Researcher: The surface this nanobody covers runs across the strands of a bacterial ParE-like toxin domain-containing protein and onto its neighbouring helices, mixing hydrophobic and charged side chains.

The target is: MQSRTTRQFWRLFRDLPFPAQRDAKRAYRLFQSNPAHPGLQFKRLEGEDNIYSVRIGLEYRALAVMKKDRVVWYWIGGHSEYDHLV

The starting nanobody is: QVQLVESGGGLVQAGGSLRLSCAASRRTSDLFESAWFRQAPGKEREFVAKIIIDVEFTTYGDSVKGRFTISRDKGKNTVYLQMDSLKPEDTAVYYCAAIGIYYPGGRSRTYEYWGQGTQVTVSS

This is the structural model for those sequences.
């Protein structure tokens, strides 16, 4: 499964606290080796066909769209911003 | 912060087409998601279509799938709703909505920015 990121994703990533940036890099490596790892909680959002989330540490999440066999990461942020939208 | 202005509404015969535009006061690359909603008199507001801007991923309400297409124009900071095969039940005020890059999308949620709406009337 190929993984890509968008320009907006990197804007959001750079705004994260350093520990969250570190956790995001760890989650990315874990996703590459095993997307089904239970610590990632890689799952489809309720009510969405092709939007997925992963857990980044305790307080953060990232979102992607699934396009064919490619995952495109377009958002990363704190759980409070995430909960406001879902 | 962001102002949204809809245009393109009007009166059209059943089976006809209209194209709605939603002009944003800022670049659409500063928005995470834009959507169209509609509301007929005496009814609850209904989701029509959305686009996740950075990935141009689109989703449609069941009542409009196959007839409506949402798209955007990067150069004009504008989101469009192409409405084909219009039916009298499509008659409503259509609202453009958007949310900034820090808030991910969903189907039933509060959007940060709303336009004032444009009337679409489909006569039989």
């Amino acid at each position: 499964m190929q993984s890509r990121t968008t320009r907006q994703f990197w804007r959001l990533f750079r705004d994260l606290p350093f520990p969250a940036q570190r956790d995001a890099k760890r989650a990315y490596r874990l996703f590459q080796s095993n997307p089904a790892h239970p610590g990632l909680q890689f799952k489809r959002l309720e009510g969405e066909d092709n939007i997925y989330s992963v857990r980044i540490g305790l307080e953060y999440r990232a979102l992607a769209v699934m396009k064919k066999d490619r995952v495109v990461w377009y958002w990363i942020g704190g759980h409070s911003e995430y909960d406001h939208l879902v | 912060q962001v102002q949204l202005v809809e245009s393109g509404g009007g009166l059209v015969q059943a089976g006809g087409s209209l194209r709605l535009s939603c002009a944003a006061s800022r670049r659409t690359s500063d928005l995470f998601e834009s959507a169209w909603f509609r509301q007929a008199p005496g009814k609850e507001r209904e989701f029509v279509a959305k686009i996740i801007i950075d990935v141009e991923f689109t989703t449609y309400g069941d009542s409009v799938k196959g007839r409506f297409t949402i798209s955007r124009d990067k150069g004009k900071n504008t989101v469009y709703l192409q409405m084909d095969s219009l039916k009298p039940e499509d008659t409503a005020v259509y609202y453009c909505a958007a949310i900034g890059i820090y808030y991910p999308g969903g189907r039933s949620r509060t959007y940060e920015y709303w336009g004032q709406g444009t009337q679409v009337t489909v006569s039989s």

Modeller: Every structure and every effect on binding here comes from computation, and none is measured. Numbering is sequential along each chain rather than by an antibody scheme. At the start, the binder's CDR1 loop meets target Q8, R11, Y74 and W75. CDR2 lies over the strands around V65 and Y74, and CDR3 reaches helical residues including L12, D15, E81 and L85. Each variant is made from the best design so far, the incumbent, and compared with it.

Researcher: In CDR1, F32 rests against target Y74 and W75. What does F32L do?

Modeller: Predicted binding is greatly improved, and this variant becomes the incumbent. Leucine keeps both aromatic neighbours and adds target L85. Elsewhere, binder D54 gains a hydrogen bond to the target's R7 backbone, while binder P104 loses contact with W75 and L85. A smaller, branched side chain probably fits this hydrophobic patch better than a flat ring.

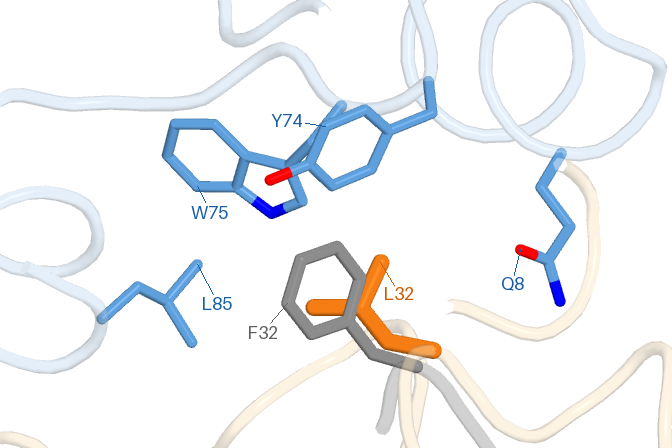
F32L, with the old side chain in gray, the new one in orange, and target Q8, Y74, W75 and L85 in blue. The close-ups each come from a single predicted structure, whose polar contacts are dashed; some don't hold up in repeat predictions, and the text doesn't count them.

Researcher: I52 in CDR2 touches target I51 and Y74. How does I52W fare?

Modeller: It ranks lower, so isoleucine stays. Tryptophan keeps those partners, reaches target E48 and hydrogen-bonds to Y74. The added contacts don't explain the decline, though the large ring may be awkward to accommodate against the strands.

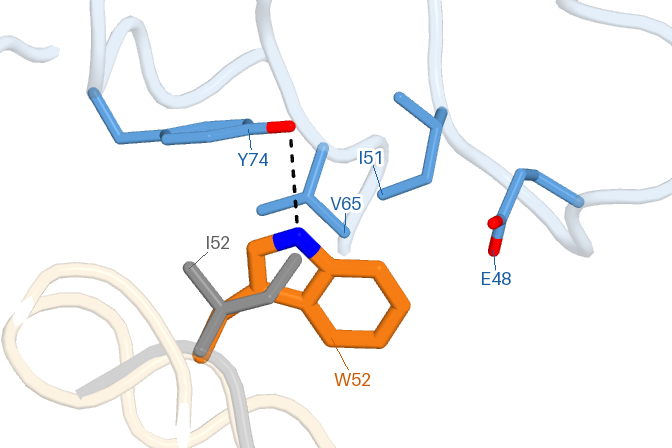
I52W with target E48, I51, V65 and Y74.

Researcher: And E56D, at a CDR2 position with no consistent target contact?

Modeller: Predicted binding is essentially unchanged, and the mutation is not kept. Aspartate finds no lasting partner either, so shortening the side chain while preserving its charge probably matters little to the interface.

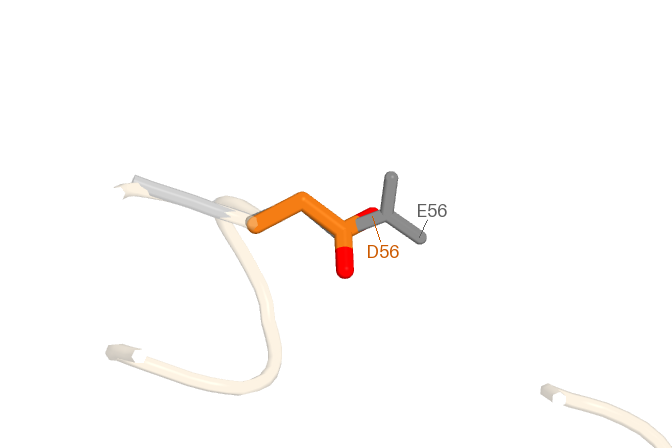
E56D, with no target residue near enough to be drawn.

Researcher: Next door, V55 sits against target V65, V72 and Y74, and its backbone hydrogen-bonds to K67. What happens with V55Q?

Modeller: It is a much poorer predicted binder, and valine is retained. The variant cannot be placed reliably on the target, so its contacts are unknown. A longer side chain ending in a polar amide plausibly suits this hydrophobic patch badly, since burying an amide is costly without hydrogen-bond partners.

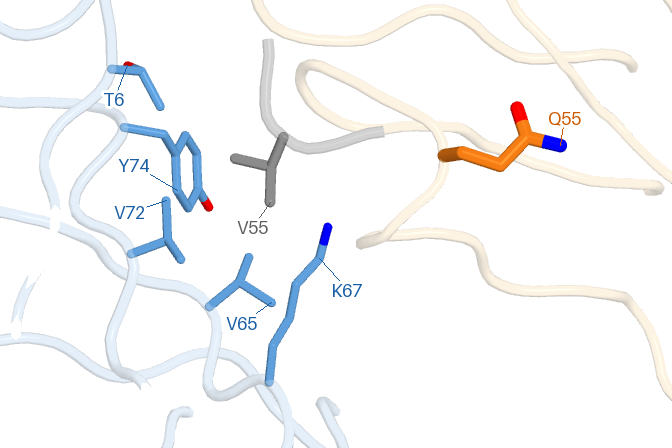
V55Q laid onto the earlier design's pose, with target T6, V65, K67, V72 and Y74.

Researcher: S29 in CDR1 hydrogen-bonds through its backbone to target Q8 and R11. What about S29R?

Modeller: The variant ranks about level with the incumbent, which stays. Arginine makes the same backbone bonds, which likely explains why such a different side chain is tolerated.

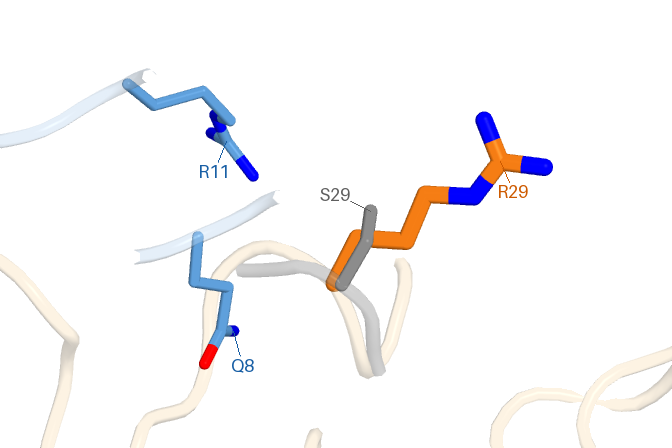
S29R beside target Q8 and R11.

Researcher: In the incumbent, R109 of CDR3 forms a salt bridge with target E48. What follows from R109G?

Modeller: There is little change in predicted binding, and arginine remains. Glycine has no persistent target contact, and binder I52 also loses touch with target I51. The salt bridge seems to contribute little, as often happens when water competes for the charges.

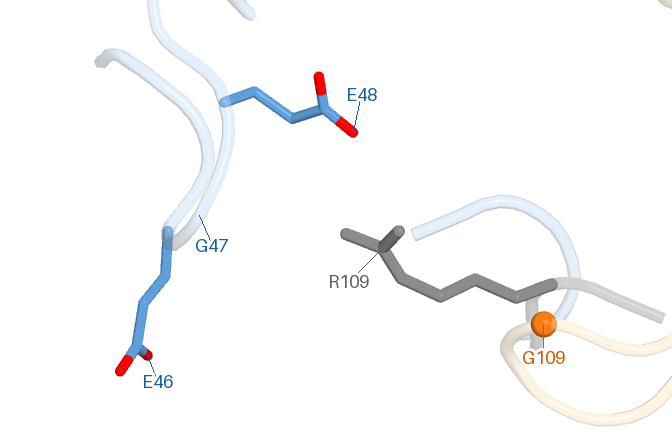
R109G with target E46, G47 and E48.

Researcher: D54 in CDR2 lies against target T6 and Q8, hydrogen-bonding to T6 and to the backbone of R7 and Q8. How does D54S compare?

Modeller: It ranks about the same and is not carried forward. Serine still touches T6 and Q8 but lacks the hydrogen bonds. Perhaps those bonds only just repay the cost of stripping water from aspartate.

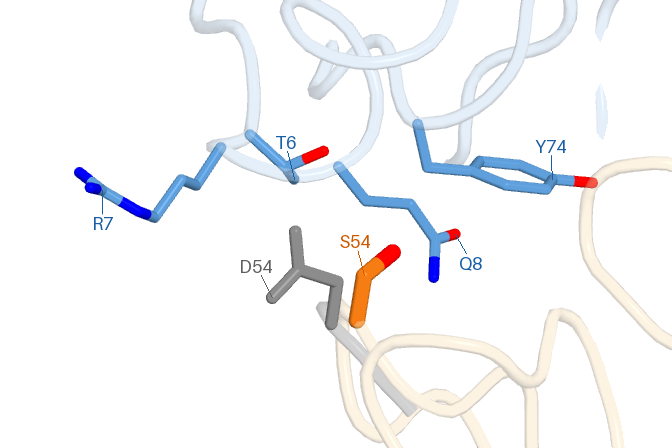
D54S with target T6, R7, Q8 and Y74.

Researcher: The backbone of G106 in CDR3 hydrogen-bonds to target H84. What is the effect of G106D?

Modeller: Predicted binding holds roughly steady, so glycine stays. Aspartate preserves that bond, and the backbone of binder S108 also bonds to H84. The interaction here appears to depend on the main chain, leaving the added carboxylate little to do.

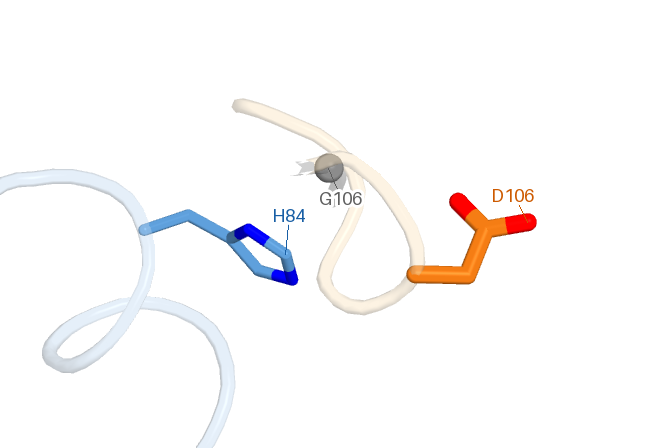
G106D near target H84, with the old binder laid onto the new pose.

Researcher: F57 in CDR2 contacts target N50 and V65. Where does F57Y rank?

Modeller: Higher, so the incumbent now carries F32L/F57Y. Tyrosine keeps both contacts and also lies against target I51. It may suit this boundary between hydrophobic and polar surface because its ring can cover I51 and V65 while its hydroxyl faces polar neighbours or water.

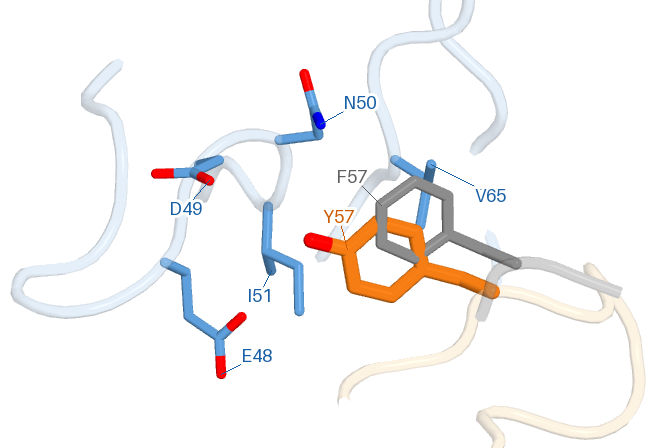
F57Y with target E48, D49, N50, I51 and V65.

Researcher: Binder I52 still rests on target I51 and Y74. What does I52M give?

Modeller: Predicted binding is sharply reduced, and the incumbent stands. Methionine touches the same residues. Binder Y57 gains a hydrogen bond to target N50, while binder V55 loses contact with Y74. Those shifts hardly explain so large a drop, but isoleucine's stiffer, branched shape may help seat CDR2.

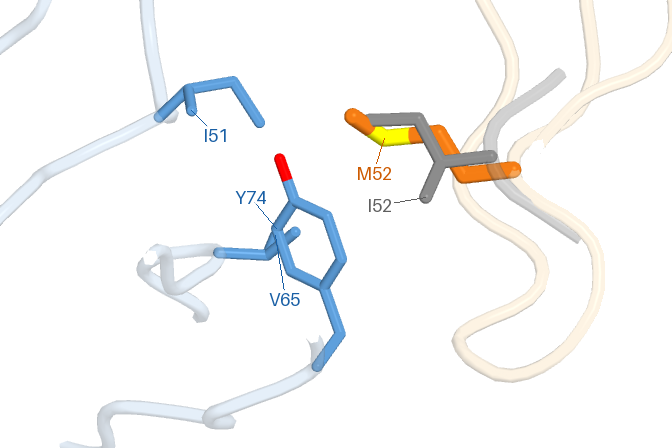
I52M with target I51, V65 and Y74.

Researcher: And I52D, replacing that same isoleucine against target I51 and Y74?

Modeller: This ranks far lower and is dropped. No dependable bound arrangement emerges, so there are no contacts to read. A charge is probably unwelcome on this hydrophobic surface. Since tryptophan and methionine also rank lower, the position seems to need a particular shape as well as hydrophobicity.

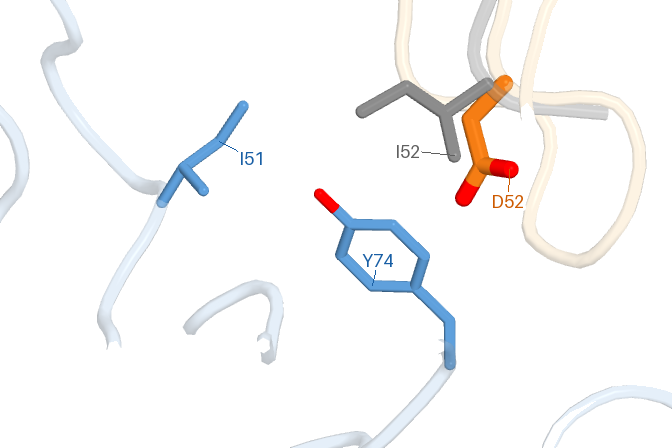
I52D laid onto the earlier design's pose, with target I51 and Y74.

Researcher: L31 in CDR1 makes a backbone hydrogen bond to target Q8. How does L31S do?

Modeller: It is a poorer predicted binder, so leucine stays. Serine keeps the bond, binder Y57 gains a hydrogen bond to target N50, and binder I101 meets target L12. The contacts don't account for the result; leucine may support the shape of the binder's own loop.

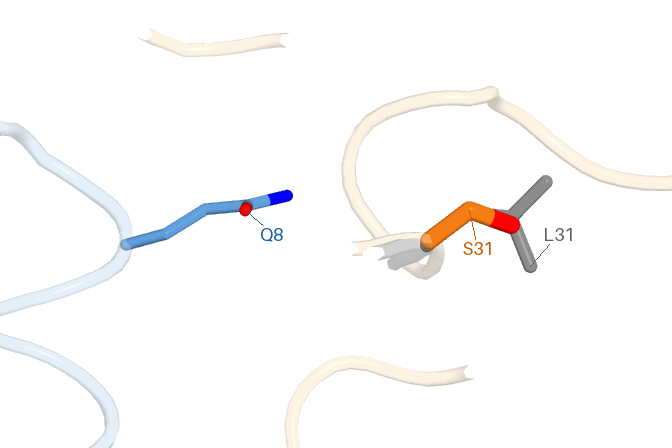
L31S beside target Q8.

Researcher: G105 in CDR3 only grazes target S80 and E81. What comes of G105Y?

Modeller: The ranking hardly moves, and glycine is kept. Tyrosine merely brushes target H84, while binder V55 loses its contact with Y74. The ring apparently finds no pocket to fill.

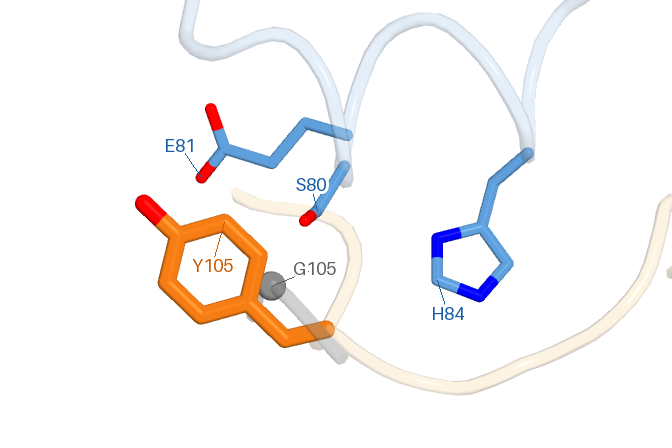
G105Y with target S80, E81 and H84.

Researcher: Binder L32 nestles among target Y74, W75 and L85. What happens when L32F restores the original residue, now alongside Y57?

Modeller: Predicted binding is greatly reduced, and leucine remains. Phenylalanine touches the same residues, and binder Y57 gains hydrogen bonds to target E48 and the D49 backbone. However, binder S29 and L31 lose their backbone bonds to target Q8, and binder D54 loses its bond to the R7 backbone. The ring may nudge the loops away from that helix, consistent with the earlier preference for leucine.

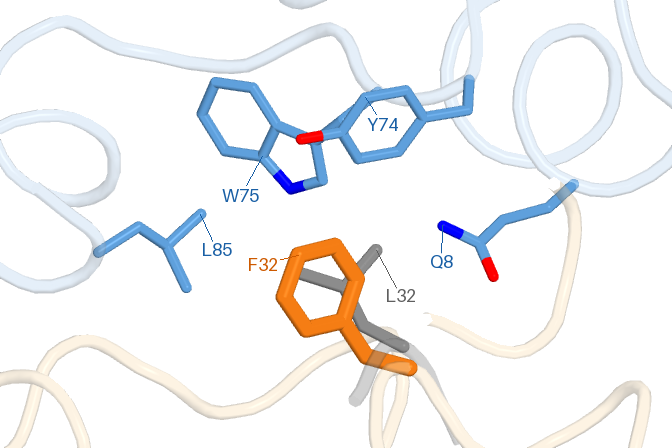
L32F with target Q8, Y74, W75 and L85.

Researcher: What about L32M, at that same site among target Y74, W75 and L85?

Modeller: It is a comparable predicted binder and does not replace the incumbent. Methionine keeps Y74 and W75, but both it and binder I99 lose L85, and binder D54 loses its bond to R7. In exchange, binder Y57 hydrogen-bonds to target E48, binder I101 touches L12, and the backbone of binder Y102 bonds to W75. Like leucine, methionine can probably adapt to this patch more readily than a rigid ring.

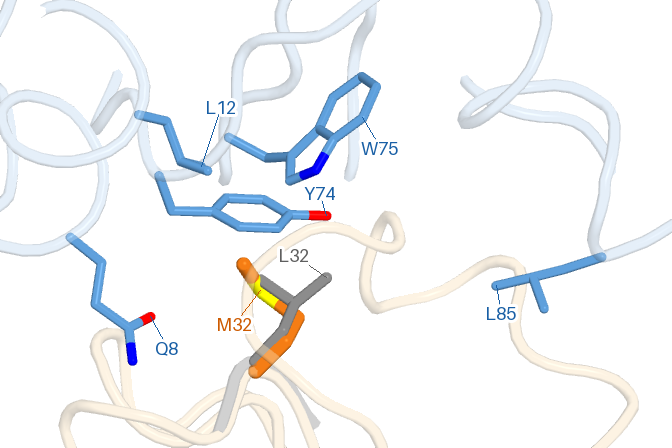
L32M with target Q8, L12, Y74, W75 and L85.

Researcher: Y103 in CDR3 leans on target H84. What does Y103P do?

Modeller: Predicted binding is improved, making this variant the incumbent. Proline settles against target W75, E81 and L85, while binder P104 takes over the contact with H84. Binder I101 now touches target L12 and hydrogen-bonds through its backbone to W75. Proline's compact ring and restricted backbone may hold CDR3 in a shape that fits more closely against this surface.

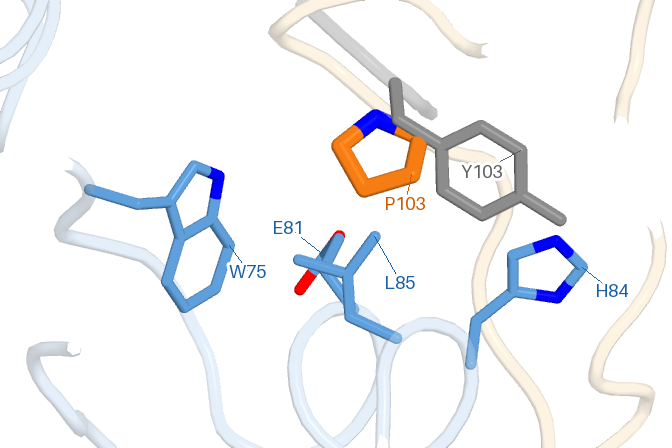
Y103P with target W75, E81, H84 and L85.

Researcher: Which design ranks highest overall?

Modeller: The one carrying F32L/F57Y/Y103P, a far better predicted binder than the start, with a confidently modelled interface.

Its sequence is: QVQLVESGGGLVQAGGSLRLSCAASRRTSDLLESAWFRQAPGKEREFVAKIIIDVEYTTYGDSVKGRFTISRDKGKNTVYLQMDSLKPEDTAVYYCAAIGIYPPGGRSRTYEYWGQGTQVTVSS

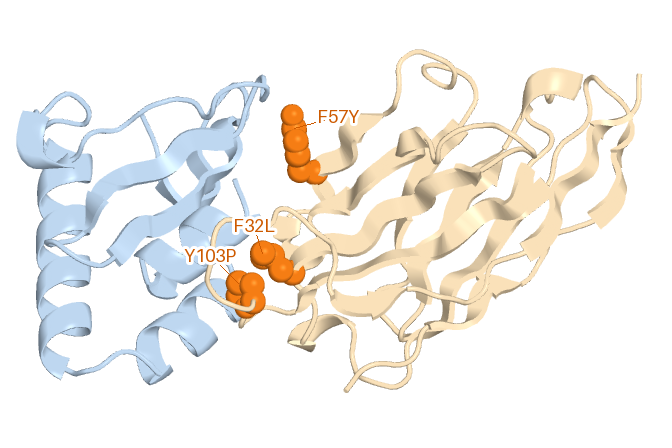
The whole final complex, with the target in pale blue, the binder in pale orange and the side chains that differ from the start as orange spheres.

Researcher: What does this target want from a binder?

Modeller: The predictions favor closely fitting hydrophobic side chains over target I51, V65, V72, Y74, W75 and L85. On the binder, that means leucine at 32, with methionine about as good, isoleucine at 52 and valine at 55. Tyrosine is preferred to phenylalanine at 57, where it hydrogen-bonds to target N50 in the final model. Proline is preferred to tyrosine at 103, and leucine to serine at 31.

Around that core, the CDR1 backbone bonds to target Q8 and R11, and the CDR3 backbone to W75, S80 and H84. Binder D30 and K50 form salt bridges with target R11 and E48 respectively, and binder I101 and Y102 cover L12, though no variant tests those side chains. The mutations tried at binder 29, 54, 56, 105, 106 and 109 make little difference.

The predictions argue against phenylalanine at 32, glutamine at 55, and a bulky, flexible or charged replacement at 52. On this surface they favor shape and fit in the hydrophobic core over simply adding contacts.